User: The target is the phosphocarrier protein HPr from Secundilactobacillus: MVSTTVKVIASEGLTGDKVNQLTNELAKYDFTITLAYNGTKTNANSSLGVMSLGVPSGAEIEIGVEGTTEQLESAVQTLIDHQVVAKL
The starting binder is a nanobody, numbered sequentially: ELQLVESGGGLVQAGGSLTVSCAASGFTFNVHVMGWSRQAPGKERELVAAISSGGRTGYADTVKGRFTISRDNAKNTLYLQMNSLKPEDTAMYYCAAEDLELVGGKARYKEYWGQGTQVTVSG

The two are predicted to dock like this:
Amino acid sequence: MVSTTVKVIASEGLTGDKVNQLTNELAKYDFTITLAYNGTKTNANSSLGVMSLGVPSGAEIEIGVEGTTEQLESAVQTLIDHQVVAKL
Amino acid sequence: ELQLVESGGGLVQAGGSLTVSCAASGFTFNVHVMGWSRQAPGKERELVAAISSGGRTGYADTVKGRFTISRDNAKNTLYLQMNSLKPEDTAMYYCAAEDLELVGGKARYKEYWGQGTQVTVSG
């Protein structure tokens, strides 16, 4: 497991259409991706799971992968490209 | 095999309260997350609230402070308490769950939906 911390920049946090967009894009990967916030972790391609984290805009979250640092960087870049998160 | 049955919908005056319930049965794997979606006439279905198996909750901004999601894991029942109801809350309310499914040896989350319960708020 490798992970990094990122900041949620989506204006509504991880809710609504941004959750669906996040889960759709990350489902293209065949390795496990996780999001963590305030001590709770969920799989990143779970729309209900991600909403259940309760992440507001501006919050820091941990994104992790069961895999390599290159796989982690690819997942992070996907979220950056869709304006969901930014690097710290 | 997961089955979701909603109940408790009805007609209520604006400003009123209503609780809808969802009974879940027929698990194949662990149910990690449950939630509520709604669909108003002519609109797309929107996710309203979600709750993890550990009890952490999240809400859409349009319902925060008015709606409360909860679950009774012993009865495998999900609840949505709706307070301060508005005419724009009128919708079919669907219970949702995500379960883990193995496809080709890989874990995938599968969403299950009930048939819905109608909530109508008159103003």

Reply: All structures and outcomes here are computed predictions, with no binding measurements behind them.

User: What do p.Val33Thr and p.Thr57Ile do to the binder?

Reply: Val33 in CDR1 rests on target Leu48 and Gly49, while Thr57 in CDR2 grazes target Ser52 and Gly54. The pair is predicted to be neutral, so the starting design remains the parent, the running best on which edits are made. Thr33 keeps only the Leu48 contact, and Ile57 forms a backbone-to-backbone hydrogen bond with target Ser52. Contacts also appear elsewhere, without net benefit.

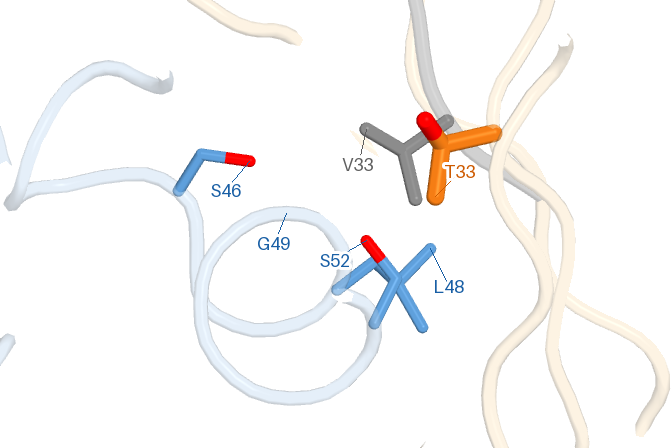
The p.Val33Thr edit, old side chain gray and new orange, with target Leu48 and Gly49 in blue. Dashes in these pictures mark polar contacts in a single prediction; the text counts only contacts that most of the models share.

User: What about p.Val33Ile with p.Lys106Arg?

Reply: Val33 lies against target Leu48 and Gly49, and Lys106 in CDR3 has no stable partner. Predicted affinity is unchanged, and the parent stays. Ile33 keeps both contacts, suggesting room for an extra carbon, while Arg106 merely brushes target Thr32.

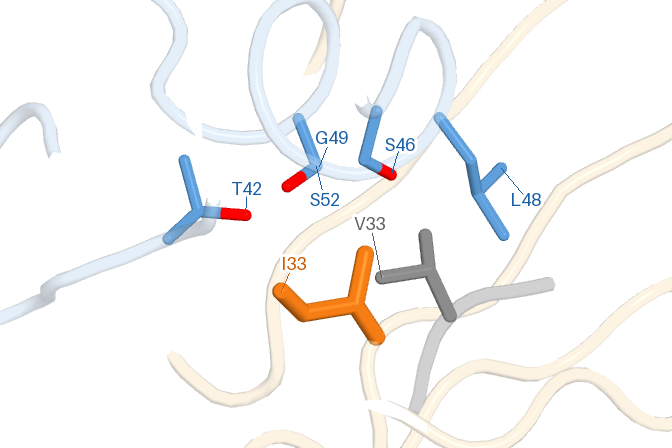
The p.Val33Ile edit beside target Leu48 and Gly49.

User: And p.Gly35Ala with p.Glu98Arg?

Reply: Gly35 in CDR1 grazes target Leu48. Glu98 in CDR3 packs against that leucine and hydrogen-bonds to target Ser46. The variant is expected to reduce affinity sharply and is dropped. No reliable binding arrangement emerges. Arginine probably cannot replace glutamate as a hydrogen-bond acceptor, though the added methyl at 35 could also crowd Leu48.

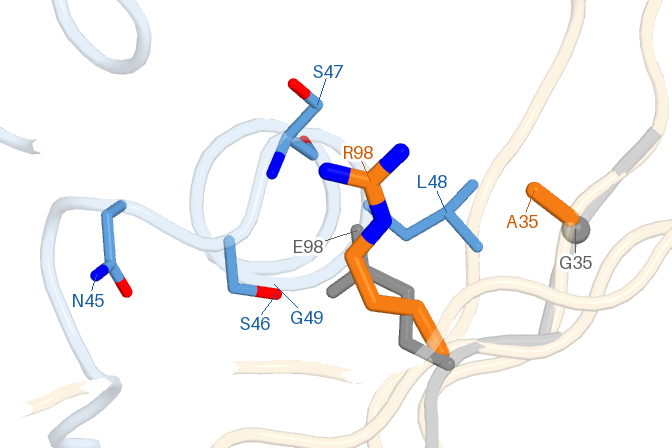
The p.Gly35Ala and p.Glu98Arg edits, overlaid on the parent's pose near target Ser46 and Leu48.

User: How do p.Arg56Lys and p.Glu98Tyr fare?

Reply: Arg56 in CDR2 lies against target Thr40 and Leu53, hydrogen-bonding to Thr40 and the Leu53 backbone. Glu98 engages target Ser46 and Leu48. Predicted affinity is lower, so neither edit is kept. The new contacts are uncertain, but losing the glutamate's bond is a plausible cause, and lysine may contribute.

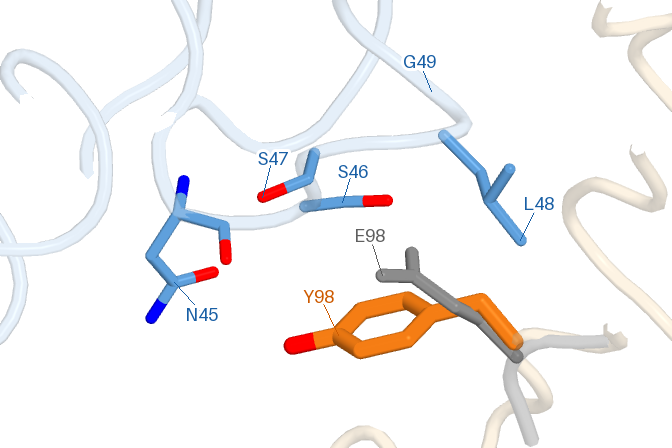
The p.Glu98Tyr edit, overlaid on the parent's pose near target Ser46, Ser47 and Leu48.

User: What happens with p.Ile51Leu and p.Ser52Gly?

Reply: Binder Ile51 and Ser52, both in CDR2, only skim the target's own Ser52. The variant is predicted to bind about as well as the parent, which stays. Both replacements skim the same serine, so the original side chains probably contribute little directly.

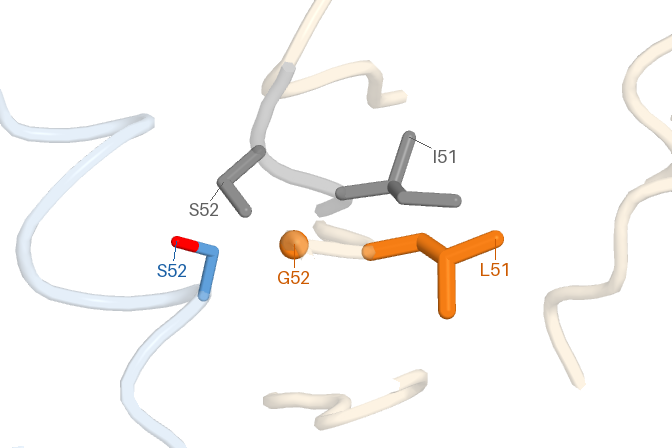
The p.Ile51Leu and p.Ser52Gly edits beside target Ser52.

User: What about p.Ala50Tyr with p.Arg56Ile?

Reply: Ala50 in CDR2 nestles among target Leu48, Met51 and Ser52, while Arg56 bonds to target Thr40 and Leu53. This variant underperforms in silico and is set aside. The binder docks differently, with Tyr50 contacting only Met51 and Ile56 lacking a stable partner. The ring may be too large for the space alanine fills.

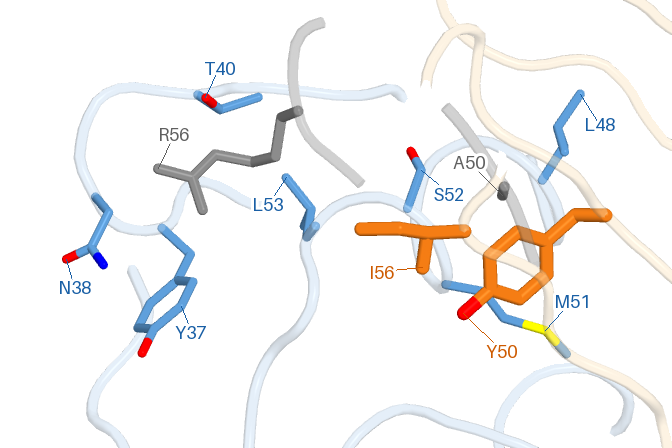
The p.Ala50Tyr and p.Arg56Ile edits with target Thr40, Leu48 and Met51.

User: And p.Arg56Leu with p.Tyr109Phe?

Reply: Arg56 bonds to target Thr40 and Leu53, and Tyr109 in CDR3 leans on target Asn43 and Ser46. The edits are predicted to be neutral and are not carried forward. Leu56 still packs against Thr40, and Phe109 against Asn43. Neither the arginine's hydrogen bonds nor the tyrosine's hydroxyl seems essential in this parent.

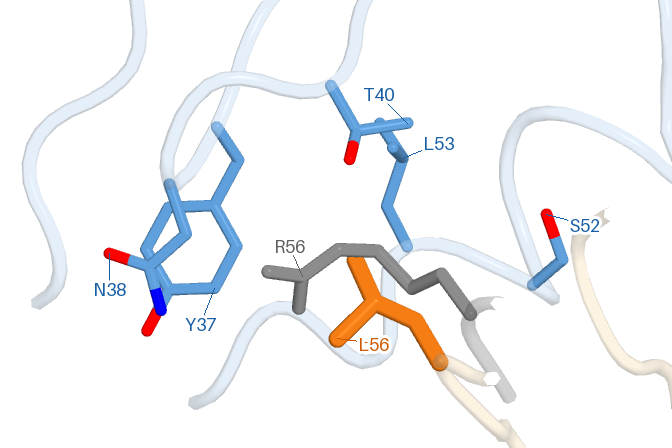
The p.Arg56Leu edit near target Thr40 and Leu53.

User: What do p.Ala97Leu and p.Glu98Trp do?

Reply: Ala97 in CDR3 lightly touches target Leu48, while Glu98 contacts it and bonds to target Ser46. The variant is predicted to bind far worse and is discarded. Its position on the target is unresolved. Two bulky side chains may overcrowd Leu48, and the carboxylate is again lost.

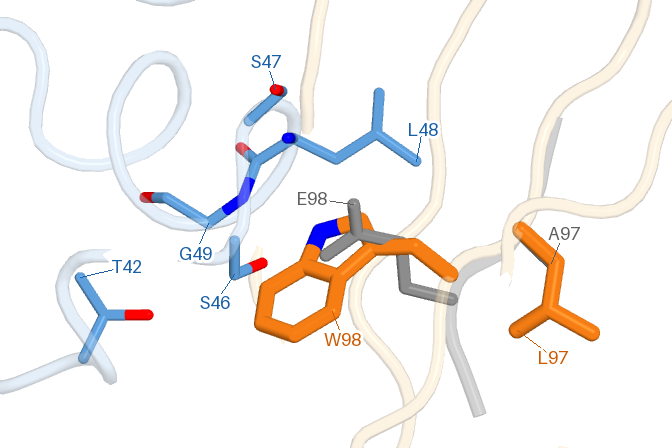
The p.Ala97Leu and p.Glu98Trp edits, overlaid on the parent's pose near target Ser46 and Leu48.

User: How about p.Ala50Gln with p.Arg56Leu?

Reply: Ala50 sits against target Leu48, Met51 and Ser52, and Arg56 against target Thr40 and Leu53. Predicted affinity is much lower, so the parent stays. The new contacts cannot be assigned reliably. Since Leu56 is tolerated alongside Phe109, the likelier cause is Gln50, a longer, polar side chain in a snug, largely hydrophobic spot.

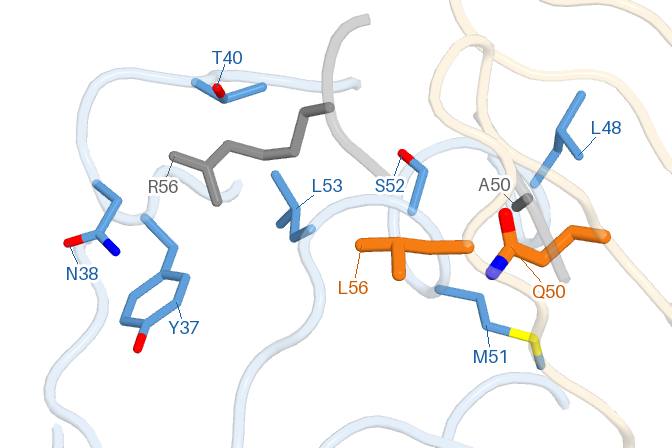
The p.Ala50Gln and p.Arg56Leu edits with target Thr40, Leu48 and Met51.

User: And p.Arg56Tyr with p.Glu111Thr?

Reply: Arg56 bonds to target Thr40 and Leu53, whereas Glu111 in CDR3 just reaches target Leu48. Affinity is expected to stay about level, and the parent is retained. Tyr56 grazes target Asn38, Ser52 and Leu53, and Thr111 makes no lasting contact. Binder framework residue Asp61 nears the like-charged target Glu12. Position 56 again appears tolerant.

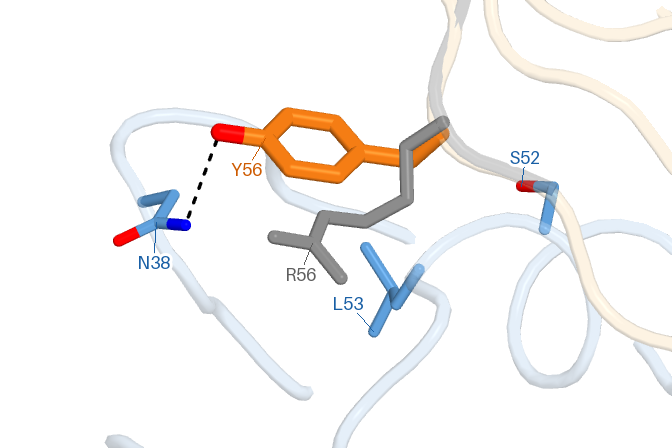
The p.Arg56Tyr edit near target Asn38, Ser52 and Leu53, with the parent overlaid on the new pose.

User: What about p.Thr57Gln with p.Tyr109Leu?

Reply: Thr57 skims target Ser52 and Gly54, and Tyr109 rests on target Asn43 and Ser46. This pair is predicted to be neutral and is not adopted. Gln57 adds only a faint contact with target Met51. Leu109 keeps both of tyrosine's partners, suggesting that this packing needs no aromatic ring.

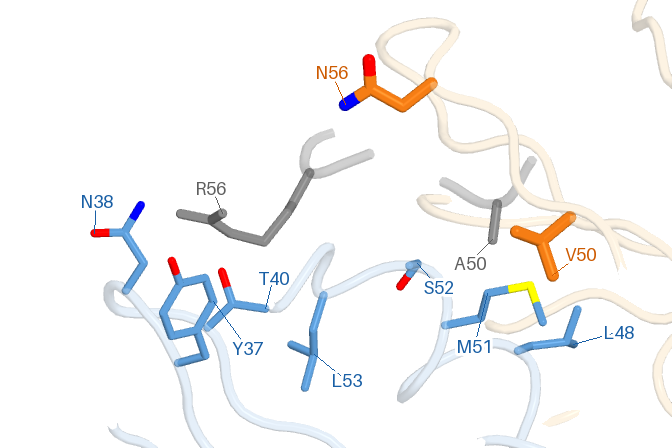
The p.Tyr109Leu edit.

User: That pairing skips p.Ala50Val with p.Arg56Asn, which comes just before it. How does that variant fare?

Reply: Ala50 fits against target Leu48, Met51 and Ser52, and Arg56 bonds to target Thr40 and Leu53. The variant is predicted to be deleterious and is dropped. No dependable pose emerges. Even valine may be too bulky at 50, although an effect of Asn56 cannot be excluded.

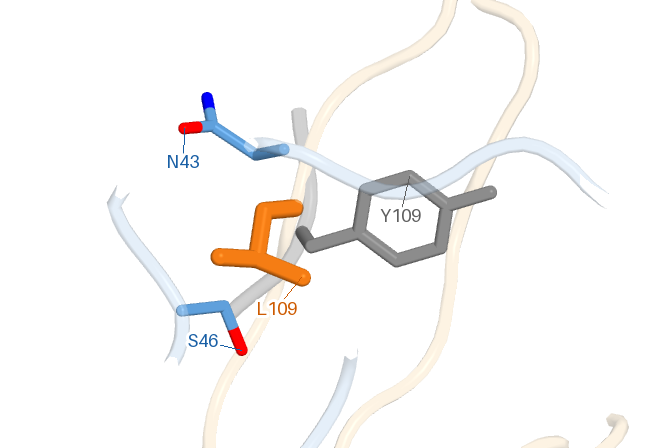
The p.Tyr109Leu edit near target Asn43 and Ser46, with the parent overlaid on the new pose.

User: What happens with p.Ser52Asn and p.Glu111Met?

Reply: Binder Ser52 brushes target Ser52, and Glu111 brushes target Leu48. The variant is expected to enhance affinity greatly and becomes the parent. Met111 now packs against Leu48, while Asn52 lightly touches target Thr40 and Ser52. Binder Arg56 gains a hydrogen bond to the target Tyr37 backbone, and binder Asp61 settles against target Glu12. Replacing a charge beside leucine with a flexible hydrophobic chain plausibly helps, but neither edit is tested alone.

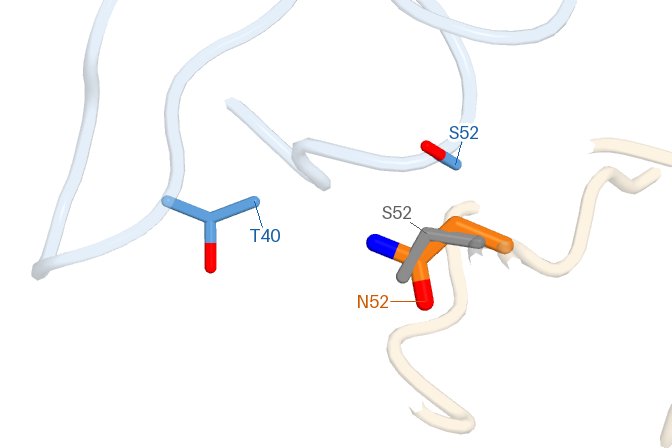
The p.Ser52Asn edit beside target Thr40 and Ser52.

User: How do p.Ile51Ala and p.Arg56His fare?

Reply: Ile51 grazes target Ser52. In this parent, Arg56 hydrogen-bonds to target Thr40 and to the target backbone at Tyr37, Asn38 and Leu53. Predicted affinity is lower, and the parent stays. Ala51 still grazes the serine, but His56 bonds only to Thr40. Binder Glu98 loses a bond to the target Ser47 backbone, and binder Asp61 faces the like charge of target Glu12. Arginine may matter more in this parent, or shrinking Ile51 may loosen CDR2.

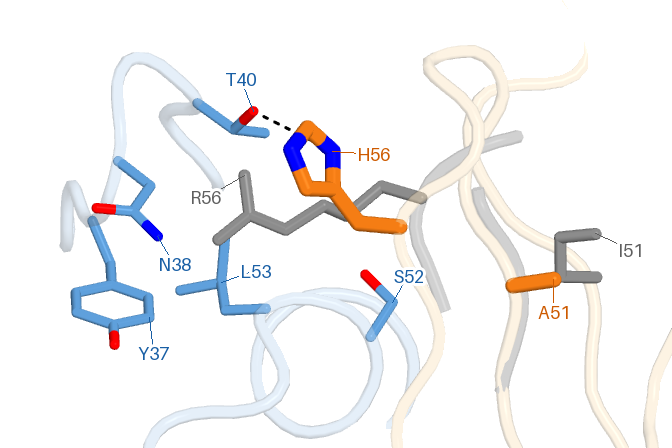
The p.Ile51Ala and p.Arg56His edits with target Tyr37, Asn38, Thr40 and Leu53.

User: And p.Asn52Phe with p.Thr57Ser?

Reply: Asn52 skims target Thr40 and Ser52, and Thr57 skims target Ser52 and Gly54. The variant is predicted to bind far worse and is discarded. Yet Phe52 packs against target Thr40, Thr42, Gly49, Ser52 and Leu53, and Ser57 still brushes target Ser52. These contacts do not explain the loss, though covering polar groups with a ring might be costly.

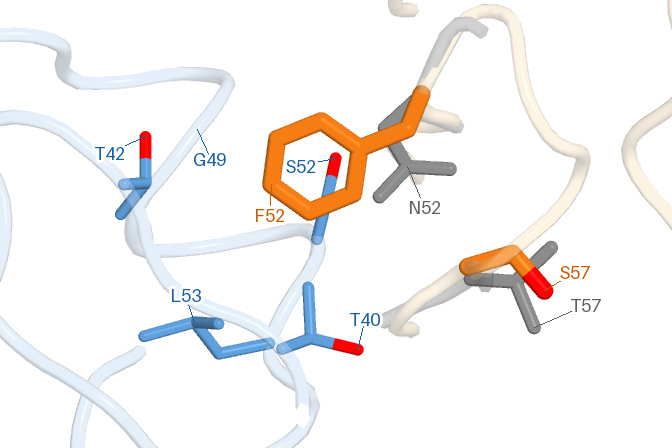
The p.Asn52Phe and p.Thr57Ser edits with target Thr40, Thr42 and Ser52.

User: What about p.Asn30Ser with p.Glu101Ile?

Reply: Neither Asn30 in CDR1 nor Glu101 in CDR3 contacts the target consistently. The variant outperforms the parent in silico and replaces it. Ser30 and Ile101 also lack stable partners, so the contacts offer no explanation.

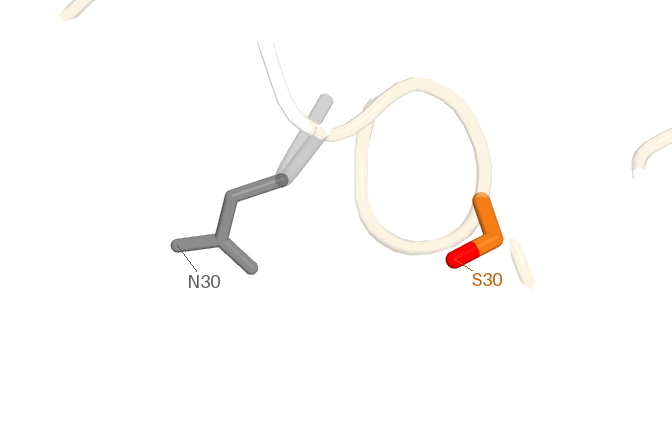
The p.Asn30Ser edit, with the parent overlaid on the new pose and no target residue close enough to draw.

User: What do p.Gly35Tyr and p.Tyr59Asn do?

Reply: Gly35 just reaches target Leu48, and Tyr59 in CDR2 grazes target Thr15 and Met51. The pair is predicted to be strongly deleterious and is not kept. Tyr35 bonds to target Ser46 and presses on target Leu48 and Gly49, while Asn59 brushes Leu48. The binder shifts, separating its Val33 from Leu48 and Gly49, and its Ala50 from Met51. The new ring probably displaces existing packing, though Asn59 may contribute.

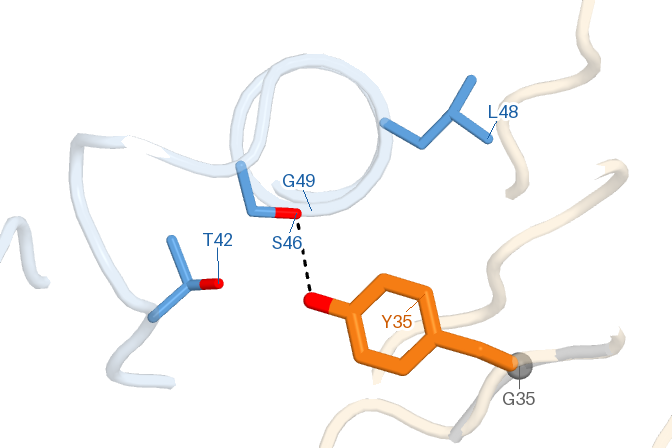
The p.Gly35Tyr edit near target Ser46, Leu48 and Gly49, with the parent overlaid on the new pose.

User: Which design is best overall?

Reply: The one carrying p.Asn30Ser, p.Ser52Asn, p.Glu101Ile and p.Glu111Met, which has a confidently modelled interface and is predicted to bind far better than the start: ELQLVESGGGLVQAGGSLTVSCAASGFTFSVHVMGWSRQAPGKERELVAAINSGGRTGYADTVKGRFTISRDNAKNTLYLQMNSLKPEDTAMYYCAAEDLILVGGKARYKMYWGQGTQVTVSG

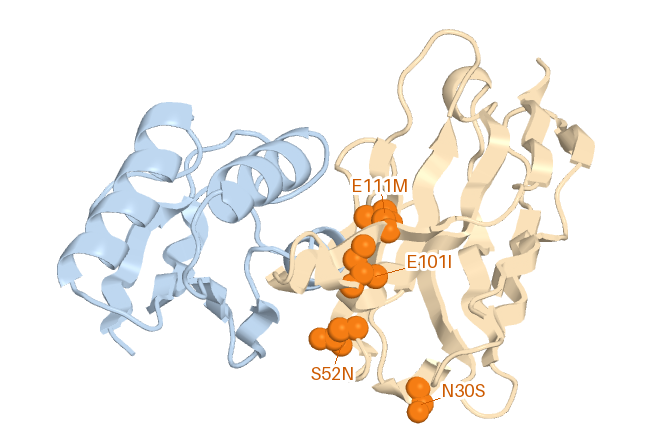
The final complex, with the target pale blue, the binder pale orange and the changed side chains as orange spheres.

User: What does this target want from a binder?

Reply: The predictions favor hydrophobic packing around target Leu48, supplied by binder Val33, framework Leu47, Ala50 and Met111, with Leu47 and Ala50 also covering target Met51. They favor glutamate at binder position 98, which hydrogen-bonds to target Ser46 and the backbone of Ser47 and Leu48.

Around that core, binder Arg56 bonds to target Thr40 and seems worth keeping, although the starting design tolerates leucine or tyrosine there. Binder Tyr109 covers target Asn43, Asn45 and Ser46, with phenylalanine or leucine apparently acceptable. Binder Asp61 meets target Glu12, and binder Lys106 reaches target Asp30 and the Tyr29 backbone.

The predictions disfavor enlarging binder Gly35 or Ala50, replacing Glu98, and adding a bulky side chain at 52 or 97. Because all the edits come in pairs, each preference remains an inference.